# Matching Side Chains to a Mixed Surface: A Nanobody Against a BolA-like Protein

How does a binder grip a surface that is greasy in one place and charged in the next? The target here is a eukaryotic BolA-like protein. The site offers a tryptophan, prolines and small alanines for nonpolar contact, but sets arginines and glutamates among them. A good partner must cover the first group without neglecting the charges of the second. The binder is a nanobody, a single antibody domain that reaches its target mainly through three loops, CDR1, CDR2 and CDR3.

Structures and outcomes alike are computed: each variant is judged by comparing the interface scores a structure prediction model gives it and its reference, and nothing is measured. Both chains are numbered sequentially from their first residue.

Target sequence: MFHGPRQAWVEARLRERFTPTHLEVVNESHGPKENESHFFACIVSEEFEGKKALDRHRLVNAALQNPDGTLPFHALRIAAKTPAQWDADSRVPPAPRCAGGDK

Starting nanobody sequence: QVQLVESGGGLVQPGGSLRLSCAASRSISSMFYVGWYRQAPGKERESVASHFIDGIIFYADSVKGRFTISRDNAKNTVYLQMNSLKPEDTAVYYCTTLPAGRPSQSWGQGTQVTVSS

Folding the sequences together gives this model.
Amino acid sequence: MFHGPRQAWVEARLRERFTPTHLEVVNESHGPKENESHFFACIVSEEFEGKKALDRHRLVNAALQNPDGTLPFHALRIAAKTPAQWDADSRVPPAPRCAGGDK
Amino acid sequence: QVQLVESGGGLVQPGGSLRLSCAASRSISSMFYVGWYRQAPGKERESVASHFIDGIIFYADSVKGRFTISRDNAKNTVYLQMNSLKPEDTAVYYCTTLPAGRPSQSWGQGTQVTVSS
Repeated sequence: MFHGPRQAWVEARLRERFTPTHLEVVNESHGPKENESHFFACIVSEEFEGKKALDRHRLVNAALQNPDGTLPFHALRIAAKTPAQWDADSRVPPAPRCAGGDK
Repeated sequence: QVQLVESGGGLVQPGGSLRLSCAASRSISSMFYVGWYRQAPGKERESVASHFIDGIIFYADSVKGRFTISRDNAKNTVYLQMNSLKPEDTAVYYCTTLPAGRPSQSWGQGTQVTVSS
């Protein structure tokens, strides 16, 4: 199973920025996992208290952006919850399926 | 387009040391990260060490404490110092870079490291 440097970097940056009580980063690359092109991040943090979903997503993207606003990968899917929201519902959105069915 | 040329591989006895070098055709100071992967026969290529632009360094668990990645921006060169080498470190070692703001990773052609008595 591949665990690459971009995944490790994402984990480190999110831990530093949000001090999360729960953090899960998943490599969702459709092709070879070594491309590290797509990630899902589930972040549970008090930093999200009082913020709407769009603002939470903006904070997460800002933590991972280069100075020019680009990400060092193609796409990031985000689940950003407060600890209270996580205690009430700890389900994460399922990964998008690849073309060709449910396998 | 970044071209990468590795050197410094060779045959070494267990417990020995090697220093790998990777010369880049463009400035490495703007790379999001520079790093080393390795691939042993019959195995998947694995990340060994990475040095990110923001100062974060990652090492594979199997090499922590024995390998050190460094860079010399003035020489556009990335190094891997490999100490206390073991037979399981035998592999082709590849230098890699990822430019800032671009998702396209560049790879060298590789240098063979063989650890054998």

Each variant below is built on the current lead, the best design reached so far, which at first is the starting nanobody.

1. The first variant joins two CDR1 substitutions, Phe32→Tyr + Tyr33→Asp. In the lead, Phe32 lies against the target's Trp9 and Pro72, and Tyr33 covers its Pro5. Binding by the double variant is predicted to trail that of the current lead, which stays unchanged. Tyr32 now meets the target's Asn66 and Pro72 and hydrogen-bonds to Thr70, while Asp33 forms a salt bridge with Arg6. These polar gains apparently do not repay the lost nonpolar contact with Trp9 and Pro5, though the pair cannot say which substitution matters more.

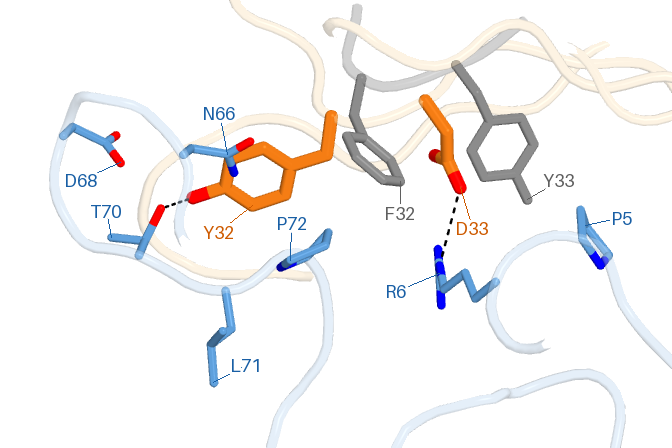
Phe32→Tyr + Tyr33→Asp beside target residues Pro5, Arg6, Asn66, Thr70 and Pro72, with the old side chains gray, the new ones orange and the target's residues blue. Dashes in these pictures mark polar contacts in a single prediction; the text counts only contacts that most of the models share.

2. Consider Asp54→Tyr, in CDR2. Asp54 hydrogen-bonds to the target's Trp9 and forms a salt bridge with its Arg13. Relative to the current lead, the affinity of this variant for the target is predicted to be lowered, and Asp54 is kept. The model does not place Tyr54 with confidence, so its contacts are uncertain. The likely reason is lost charge: tyrosine is neutral and cannot pair with Arg13 as an acid does.

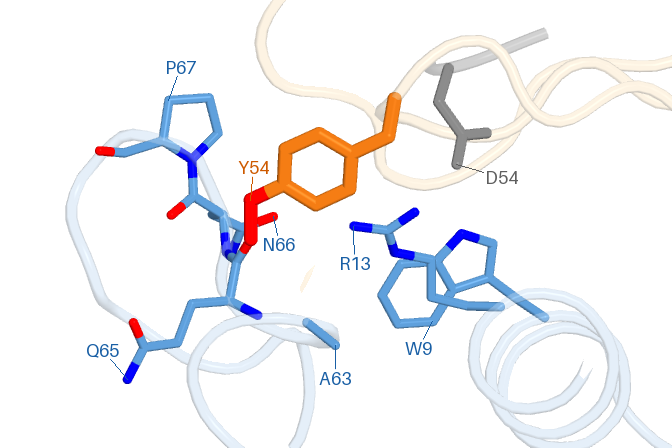
Asp54→Tyr beside target residues Trp9, Arg13 and Asn66.

3. Tyr33→Leu returns to CDR1, where Tyr33 rests on the target's Pro5. The substitution is likely, by prediction, neutral for binding the target relative to the current lead, so it is not carried forward. Leu33 has no lasting contact of its own. Elsewhere, the binder's Phe58 picks up the target's Gly4 and Pro5, while Tyr37 lets go of Pro5 and Pro103 of His74. These gains and losses may roughly offset one another.

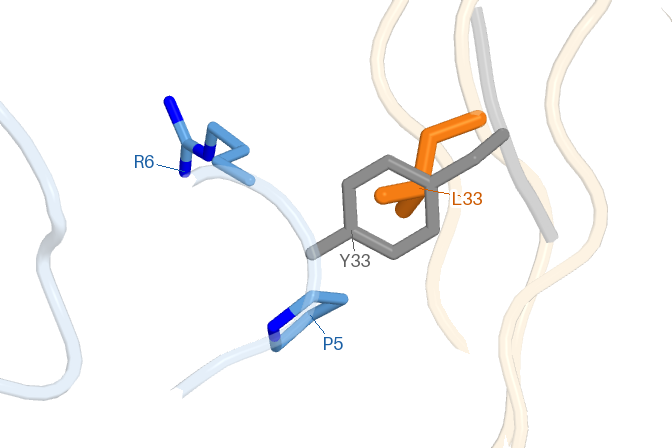
Tyr33→Leu beside target residues Pro5 and Arg6.

4. Asp54→Glu keeps the acid of CDR2 but lengthens its side chain by one carbon. Asp54 contacts the target's Trp9 through a hydrogen bond and Arg13 through a salt bridge. The variant is annotated as affinity-lowering, again a prediction, and the lead stands. Glu54 keeps both interactions, yet the binder's Tyr37 loses its contact with the target's Pro5. The longer side chain may fit less well here, but the listed contacts only partly explain the result.

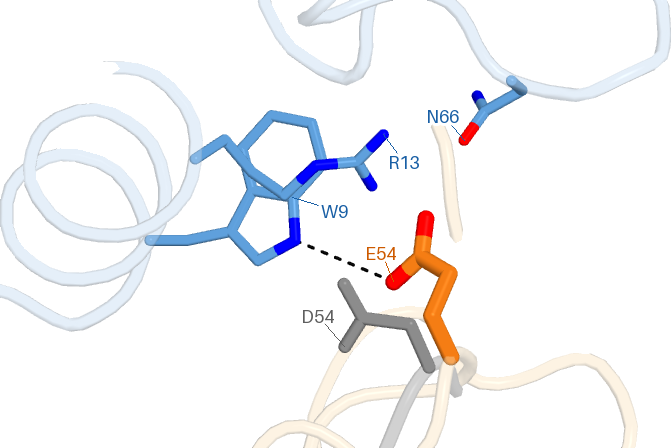
Asp54→Glu beside target residues Trp9, Arg13 and Asn66.

5. Ser50→Asp places an acid in CDR2 where a small serine only grazes the target's Pro5. Against the target, this variant is predicted to perform far worse than the current lead, which therefore keeps Ser50. The position of Asp50 is not confidently modelled. A plausible reason is that a charged group gains nothing from a nonpolar proline and pays a cost for being buried beside it.

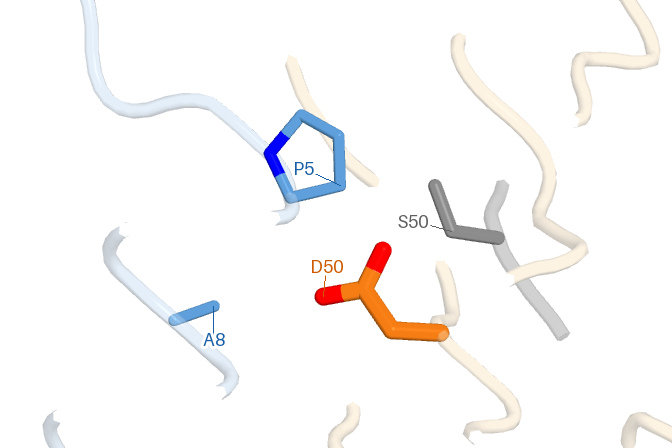
Ser50→Asp beside target residues Pro5 and Ala8.

6. Asp54→Asn swaps the CDR2 acid for its neutral amide, almost identical in size. The original Asp54 bonds to the target's Trp9 and pairs with the positive charge of Arg13. If the binder is given Asn54, it will likely bind the target worse, according to the model, so the aspartate remains. Asn54 has no reliable placement. Because size hardly changes, the missing negative charge is the natural suspect.

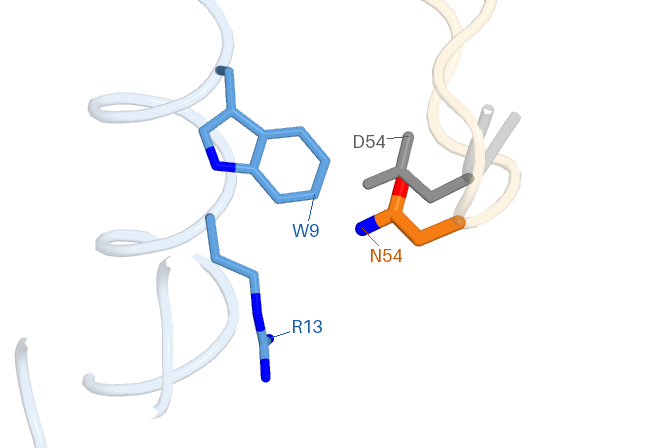
Asp54→Asn beside target residues Trp9 and Arg13.

7. Here two loops change together: Phe32→Leu in CDR1 + Phe58→Lys in CDR2. Phe32 lies against the target's Trp9 and Pro72, and Phe58 against its Ala8. Binding by the double variant is predicted to fall far short of the current lead's, and neither substitution is kept. Neither new side chain is placed with confidence. Losing two aromatic rings from a nonpolar patch, one of them to a charged lysine, probably hurts, but the shares of the two cannot be separated.

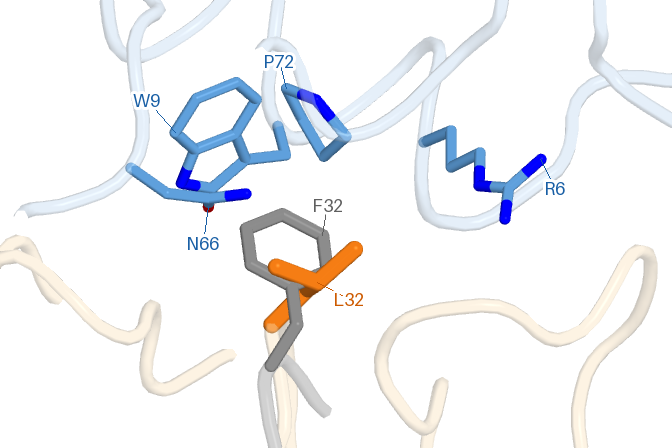
Phe32→Leu, from the variant that also carries Phe58→Lys, beside target residues Trp9, Asn66 and Pro72.

8. Consider Asp54→Ala, which cuts the CDR2 side chain back to a methyl group. Asp54 supplies a hydrogen bond to the target's Trp9 and a salt bridge to Arg13. Relative to the current lead, the affinity of this variant is predicted to be lowered, and the lead does not change. Ala54 has no dependable pose, and its side chain can neither hydrogen-bond nor carry charge, which suggests that the aspartate's polar contacts are worth having.

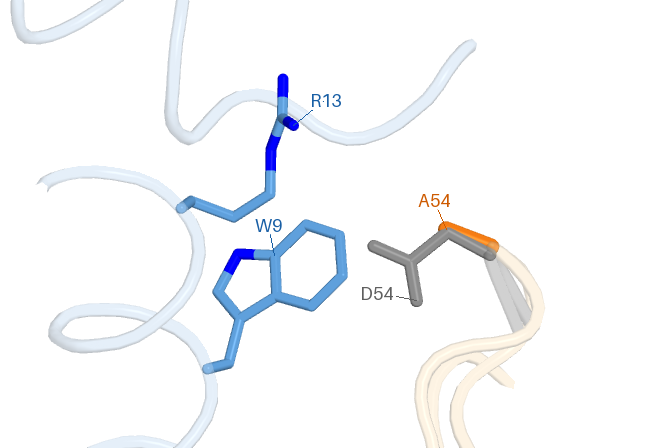
Asp54→Ala beside target residues Trp9 and Arg13.

9. Phe32→Tyr now stands alone, adding one hydroxyl to the CDR1 ring that touches the target's Trp9 and Pro72. The substitution is likely, by prediction, detrimental to binding the target relative to the current lead, so Phe32 stays. The model is unsure where Tyr32 sits. Since the ring itself is retained, the added polar group is the probable problem in this largely nonpolar setting.

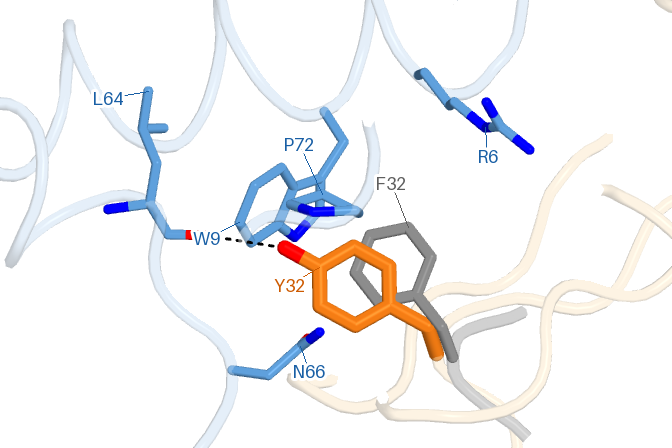
Phe32→Tyr beside target residues Trp9, Asn66 and Pro72.

10. Ile56→Met exchanges a branched CDR2 side chain for a longer, more flexible one. Ile56 sits against the target's Trp9 and Arg13. The variant is annotated as affinity-enhancing, in prediction, and becomes the current lead. Met56 reaches the target's Ala8, Trp9 and Ala12, while the binder's Tyr33 gains Arg6 and both Ser50 and Phe58 gain Pro5. The flexible methionine probably follows the nonpolar helix surface more closely.

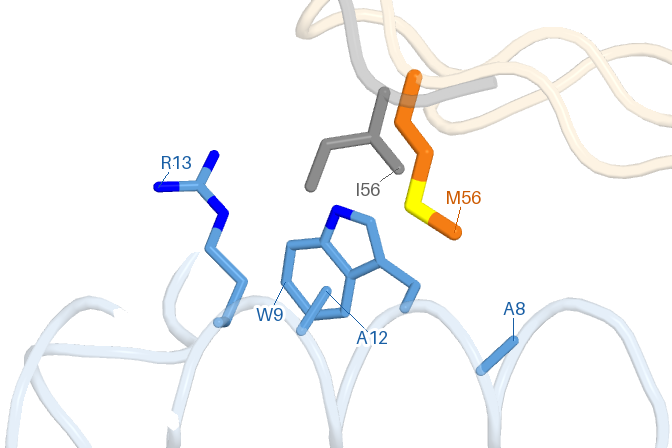
Ile56→Met beside target residues Ala8, Trp9, Ala12 and Arg13.

11. Tyr33→Phe in CDR1 + Phe52→Met in CDR2 are made together. Tyr33 contacts the target's Pro5 and Arg6, and Phe52 its Pro5 and Trp9. Against the target, this variant is predicted to perform better than the current lead, and both substitutions are carried forward. Phe33 keeps Pro5 but not Arg6, and Met52 keeps both its partners. The binder's Arg45 gains a salt bridge with the target's Glu34, and Met56 shifts from Ala8 and Trp9 towards Arg13. Nonpolar side chains evidently suit Pro5, but credit cannot be divided between the two.

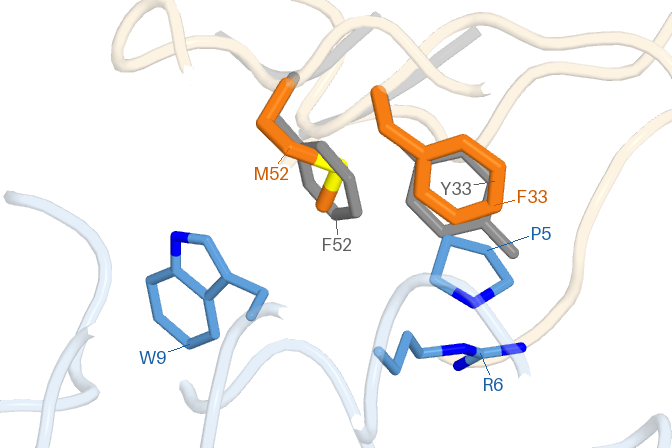
Tyr33→Phe + Phe52→Met beside target residues Pro5, Arg6 and Trp9.

12. Gly101→Leu adds a nonpolar side chain to CDR3, where the glycine only skims the target's Asn66 and Thr70. If the binder is given Leu101, it will likely bind the target worse, by the model's estimate, so the glycine is retained. The leucine makes only glancing contact with the target's Asp68 and Thr70, although the backbone of the binder's Ala100 gains a hydrogen bond to Asn66. A greasy side chain probably finds little to favor it among these polar neighbors.

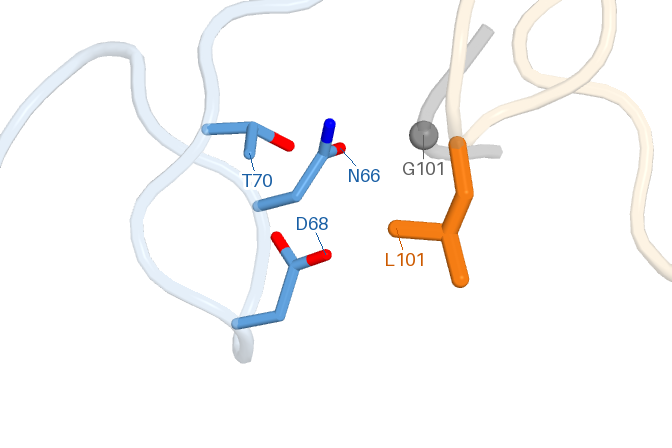
Gly101→Leu beside target residues Asn66, Asp68 and Thr70.

13. Met52→Val shortens the CDR2 side chain that spans the target's Pro5 and Trp9. Binding by this variant is predicted to trail that of the current lead by a wide margin, and Met52 is kept. Val52 still touches Trp9 but no longer Pro5. The smaller side chain is probably too short to cover both.

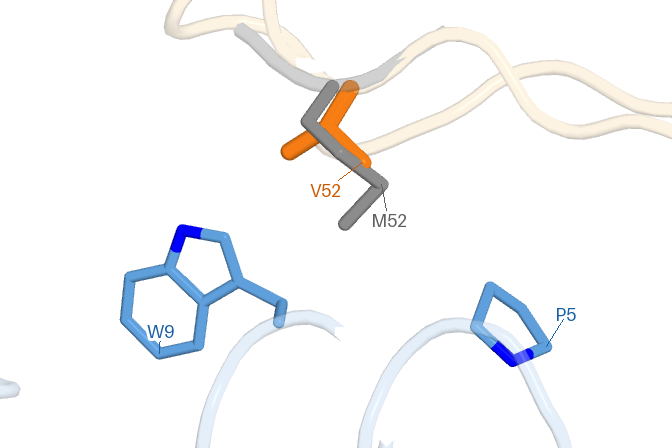
Met52→Val beside target residues Pro5 and Trp9.

14. Consider Pro103→Leu, in CDR3. The backbone of Pro103 hydrogen-bonds to the target's Arg6. Relative to the current lead, the affinity of this variant is predicted to be raised, and Leu103 joins the lead. The backbone bond survives, and the leucine side chain now covers the target's Phe73 and His74. The binder's Tyr37 and Trp107 also gain contact with Glu34. Added nonpolar surface against Phe73 is a likely source of the benefit.

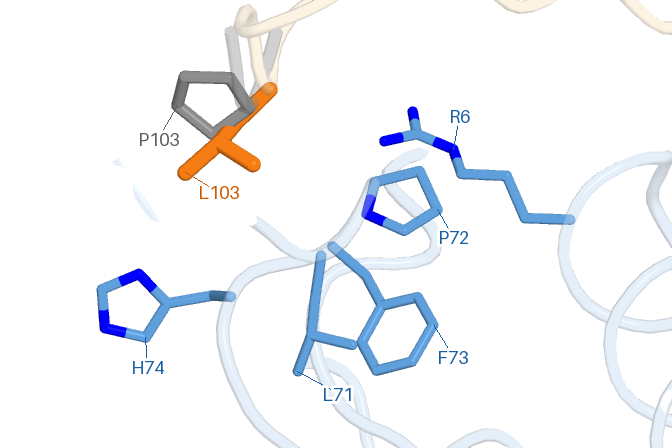
Pro103→Leu beside target residues Arg6, Phe73 and His74.

15. Gly101→Phe + Leu103→Ile alter CDR3 at two points. Gly101 lightly brushes the target's Thr70; Leu103 covers Phe73 and His74 while its backbone bonds to Arg6. The pair is likely, by prediction, detrimental to binding the target relative to the current lead, which is left as it was. Phe101 reaches Asn66 and Asp68, and Ile103 repeats every contact of Leu103, but the binder's Tyr37 and Trp107 lose Glu34. A large nonpolar ring beside polar Asn66 and charged Asp68 may be a poor match, though the isoleucine could also contribute.

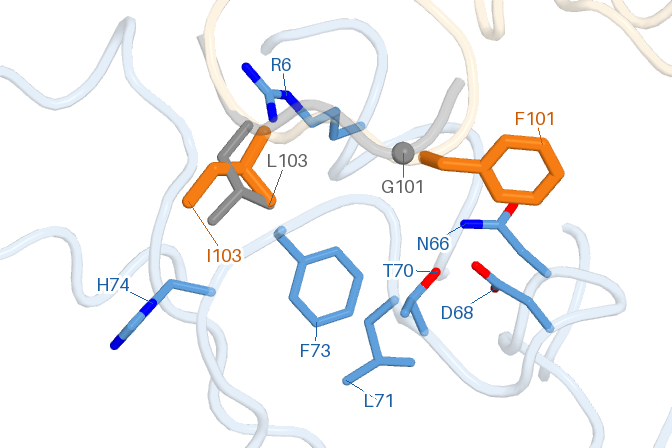
Gly101→Phe + Leu103→Ile beside target residues Arg6, Asn66, Asp68, Phe73 and His74.

16. Gln105→Tyr replaces a CDR3 amide that hydrogen-bonds to the target's Arg6. The variant is annotated as strongly affinity-lowering, as a prediction, and Gln105 remains. Tyr105 is not confidently positioned, so the glutamine's bond has no clear replacement. The bulkier ring may also be hard to accommodate.

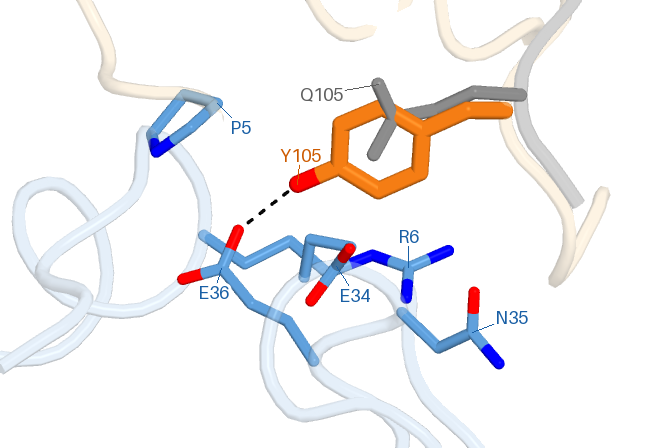
Gln105→Tyr beside target residues Arg6, Glu34 and Glu36.

17. Leu98→Phe enlarges a CDR3 side chain that lies against the target's Arg6. Against the target, this variant is predicted to perform far worse than the current lead, and Leu98 is kept. Phe98 still contacts Arg6, but the surroundings suffer: the backbone of the binder's Leu103 loses its bond to Arg6, and Tyr37 and Trp107 lose Glu34. The larger ring probably disturbs its neighbors.

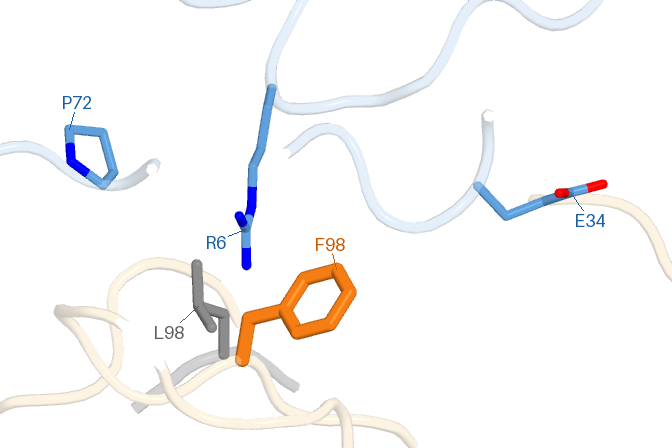
Leu98→Phe beside target residues Arg6, Glu34 and Pro72.

18. Met56→Ile + Ile57→Leu are adjacent changes in CDR2. Met56 touches the target's Ala12 and Arg13, whereas Ile57 has no lasting contact with the target. If the binder is given both, it will likely bind the target worse, the model suggests, so neither is adopted. Ile56 keeps Ala12 but loses Arg13, and Leu57 still makes no lasting contact. The binder's Phe58 trades the target's Trp9 and Ala12 for His3, Gly4 and Pro5. The shorter reach of isoleucine fits this result, but Leu57 may share the blame.

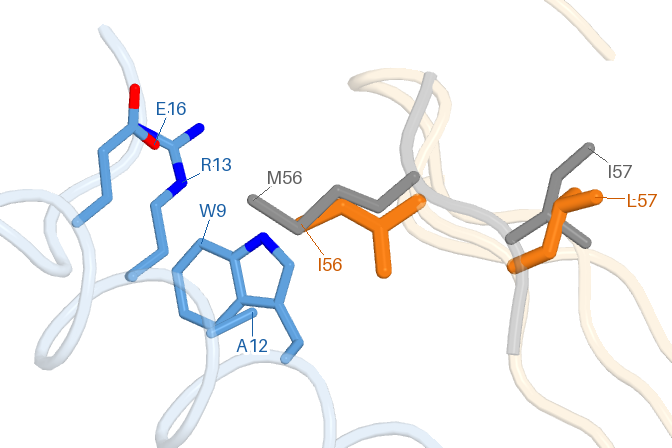
Met56→Ile + Ile57→Leu beside target residues Trp9, Ala12 and Arg13.

19. Met56→Ser puts a small polar side chain at the CDR2 position that covers the target's Ala12 and Arg13. Binding by this variant is predicted to trail that of the current lead, which keeps Met56. Ser56 makes no lasting contact with the target, probably because it is too short and offers little nonpolar surface.

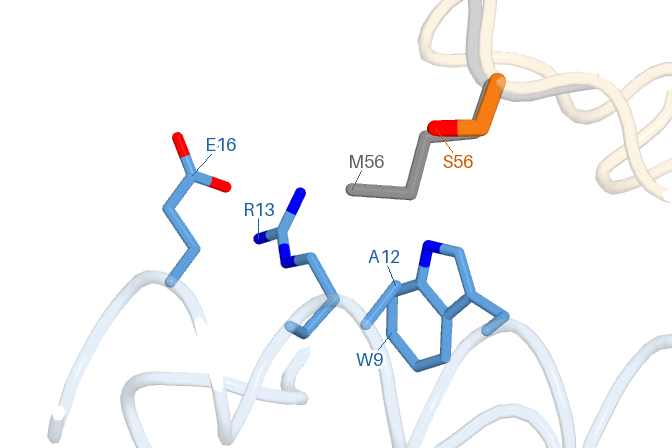
Met56→Ser beside target residues Trp9, Ala12 and Arg13.

The best design overall is therefore the lead formed at variant 14, carrying Tyr33→Phe, Phe52→Met, Ile56→Met and Pro103→Leu. It is predicted to bind far better than the starting nanobody, and its interface is modelled with confidence.

Final nanobody sequence: QVQLVESGGGLVQPGGSLRLSCAASRSISSMFFVGWYRQAPGKERESVASHMIDGMIFYADSVKGRFTISRDNAKNTVYLQMNSLKPEDTAVYYCTTLPAGRLSQSWGQGTQVTVSS

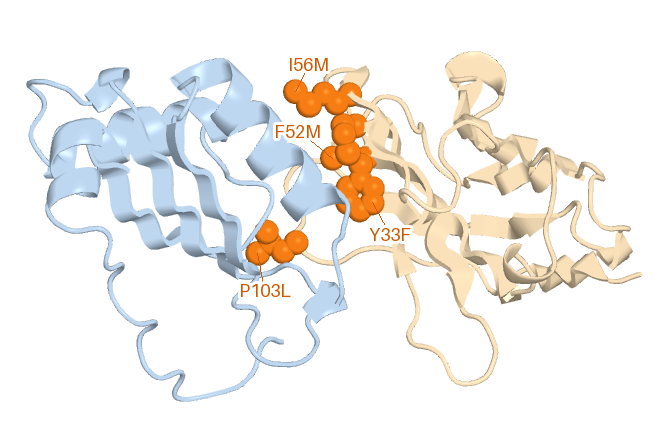
The whole final complex, with the target pale blue, the binder pale orange and the side chains that differ from the start shown as orange spheres.

What, then, does this target want from a binder? The predictions favor a nonpolar CDR1 and CDR2 surface around one well-placed acid. At position 54 that acid is aspartate: neutral replacements fare worse, and so does the longer glutamate. Position 32 favors phenylalanine over tyrosine, against the target's Trp9 and Pro72. Position 33 tolerates leucine, and phenylalanine appears in the best design, though its own effect was never isolated. Methionine suits position 56, above Ala12 and Arg13, and at position 52 it is clearly preferred to valine, while its advantage over phenylalanine remains unproven.

In CDR3, the predictions favor leucine at 103 over proline, leucine at 98 over phenylalanine, and glutamine at 105 for its bond to the target's Arg6. They advise against an acid at position 50 and against leucine at 101, near polar Asn66 and Thr70; a phenylalanine there also failed, but alongside another change. The broader lesson is to match nonpolar surface with side chains of the right length, keep the charge that answers Arg13, and remember that a preserved contact does not guarantee preserved binding.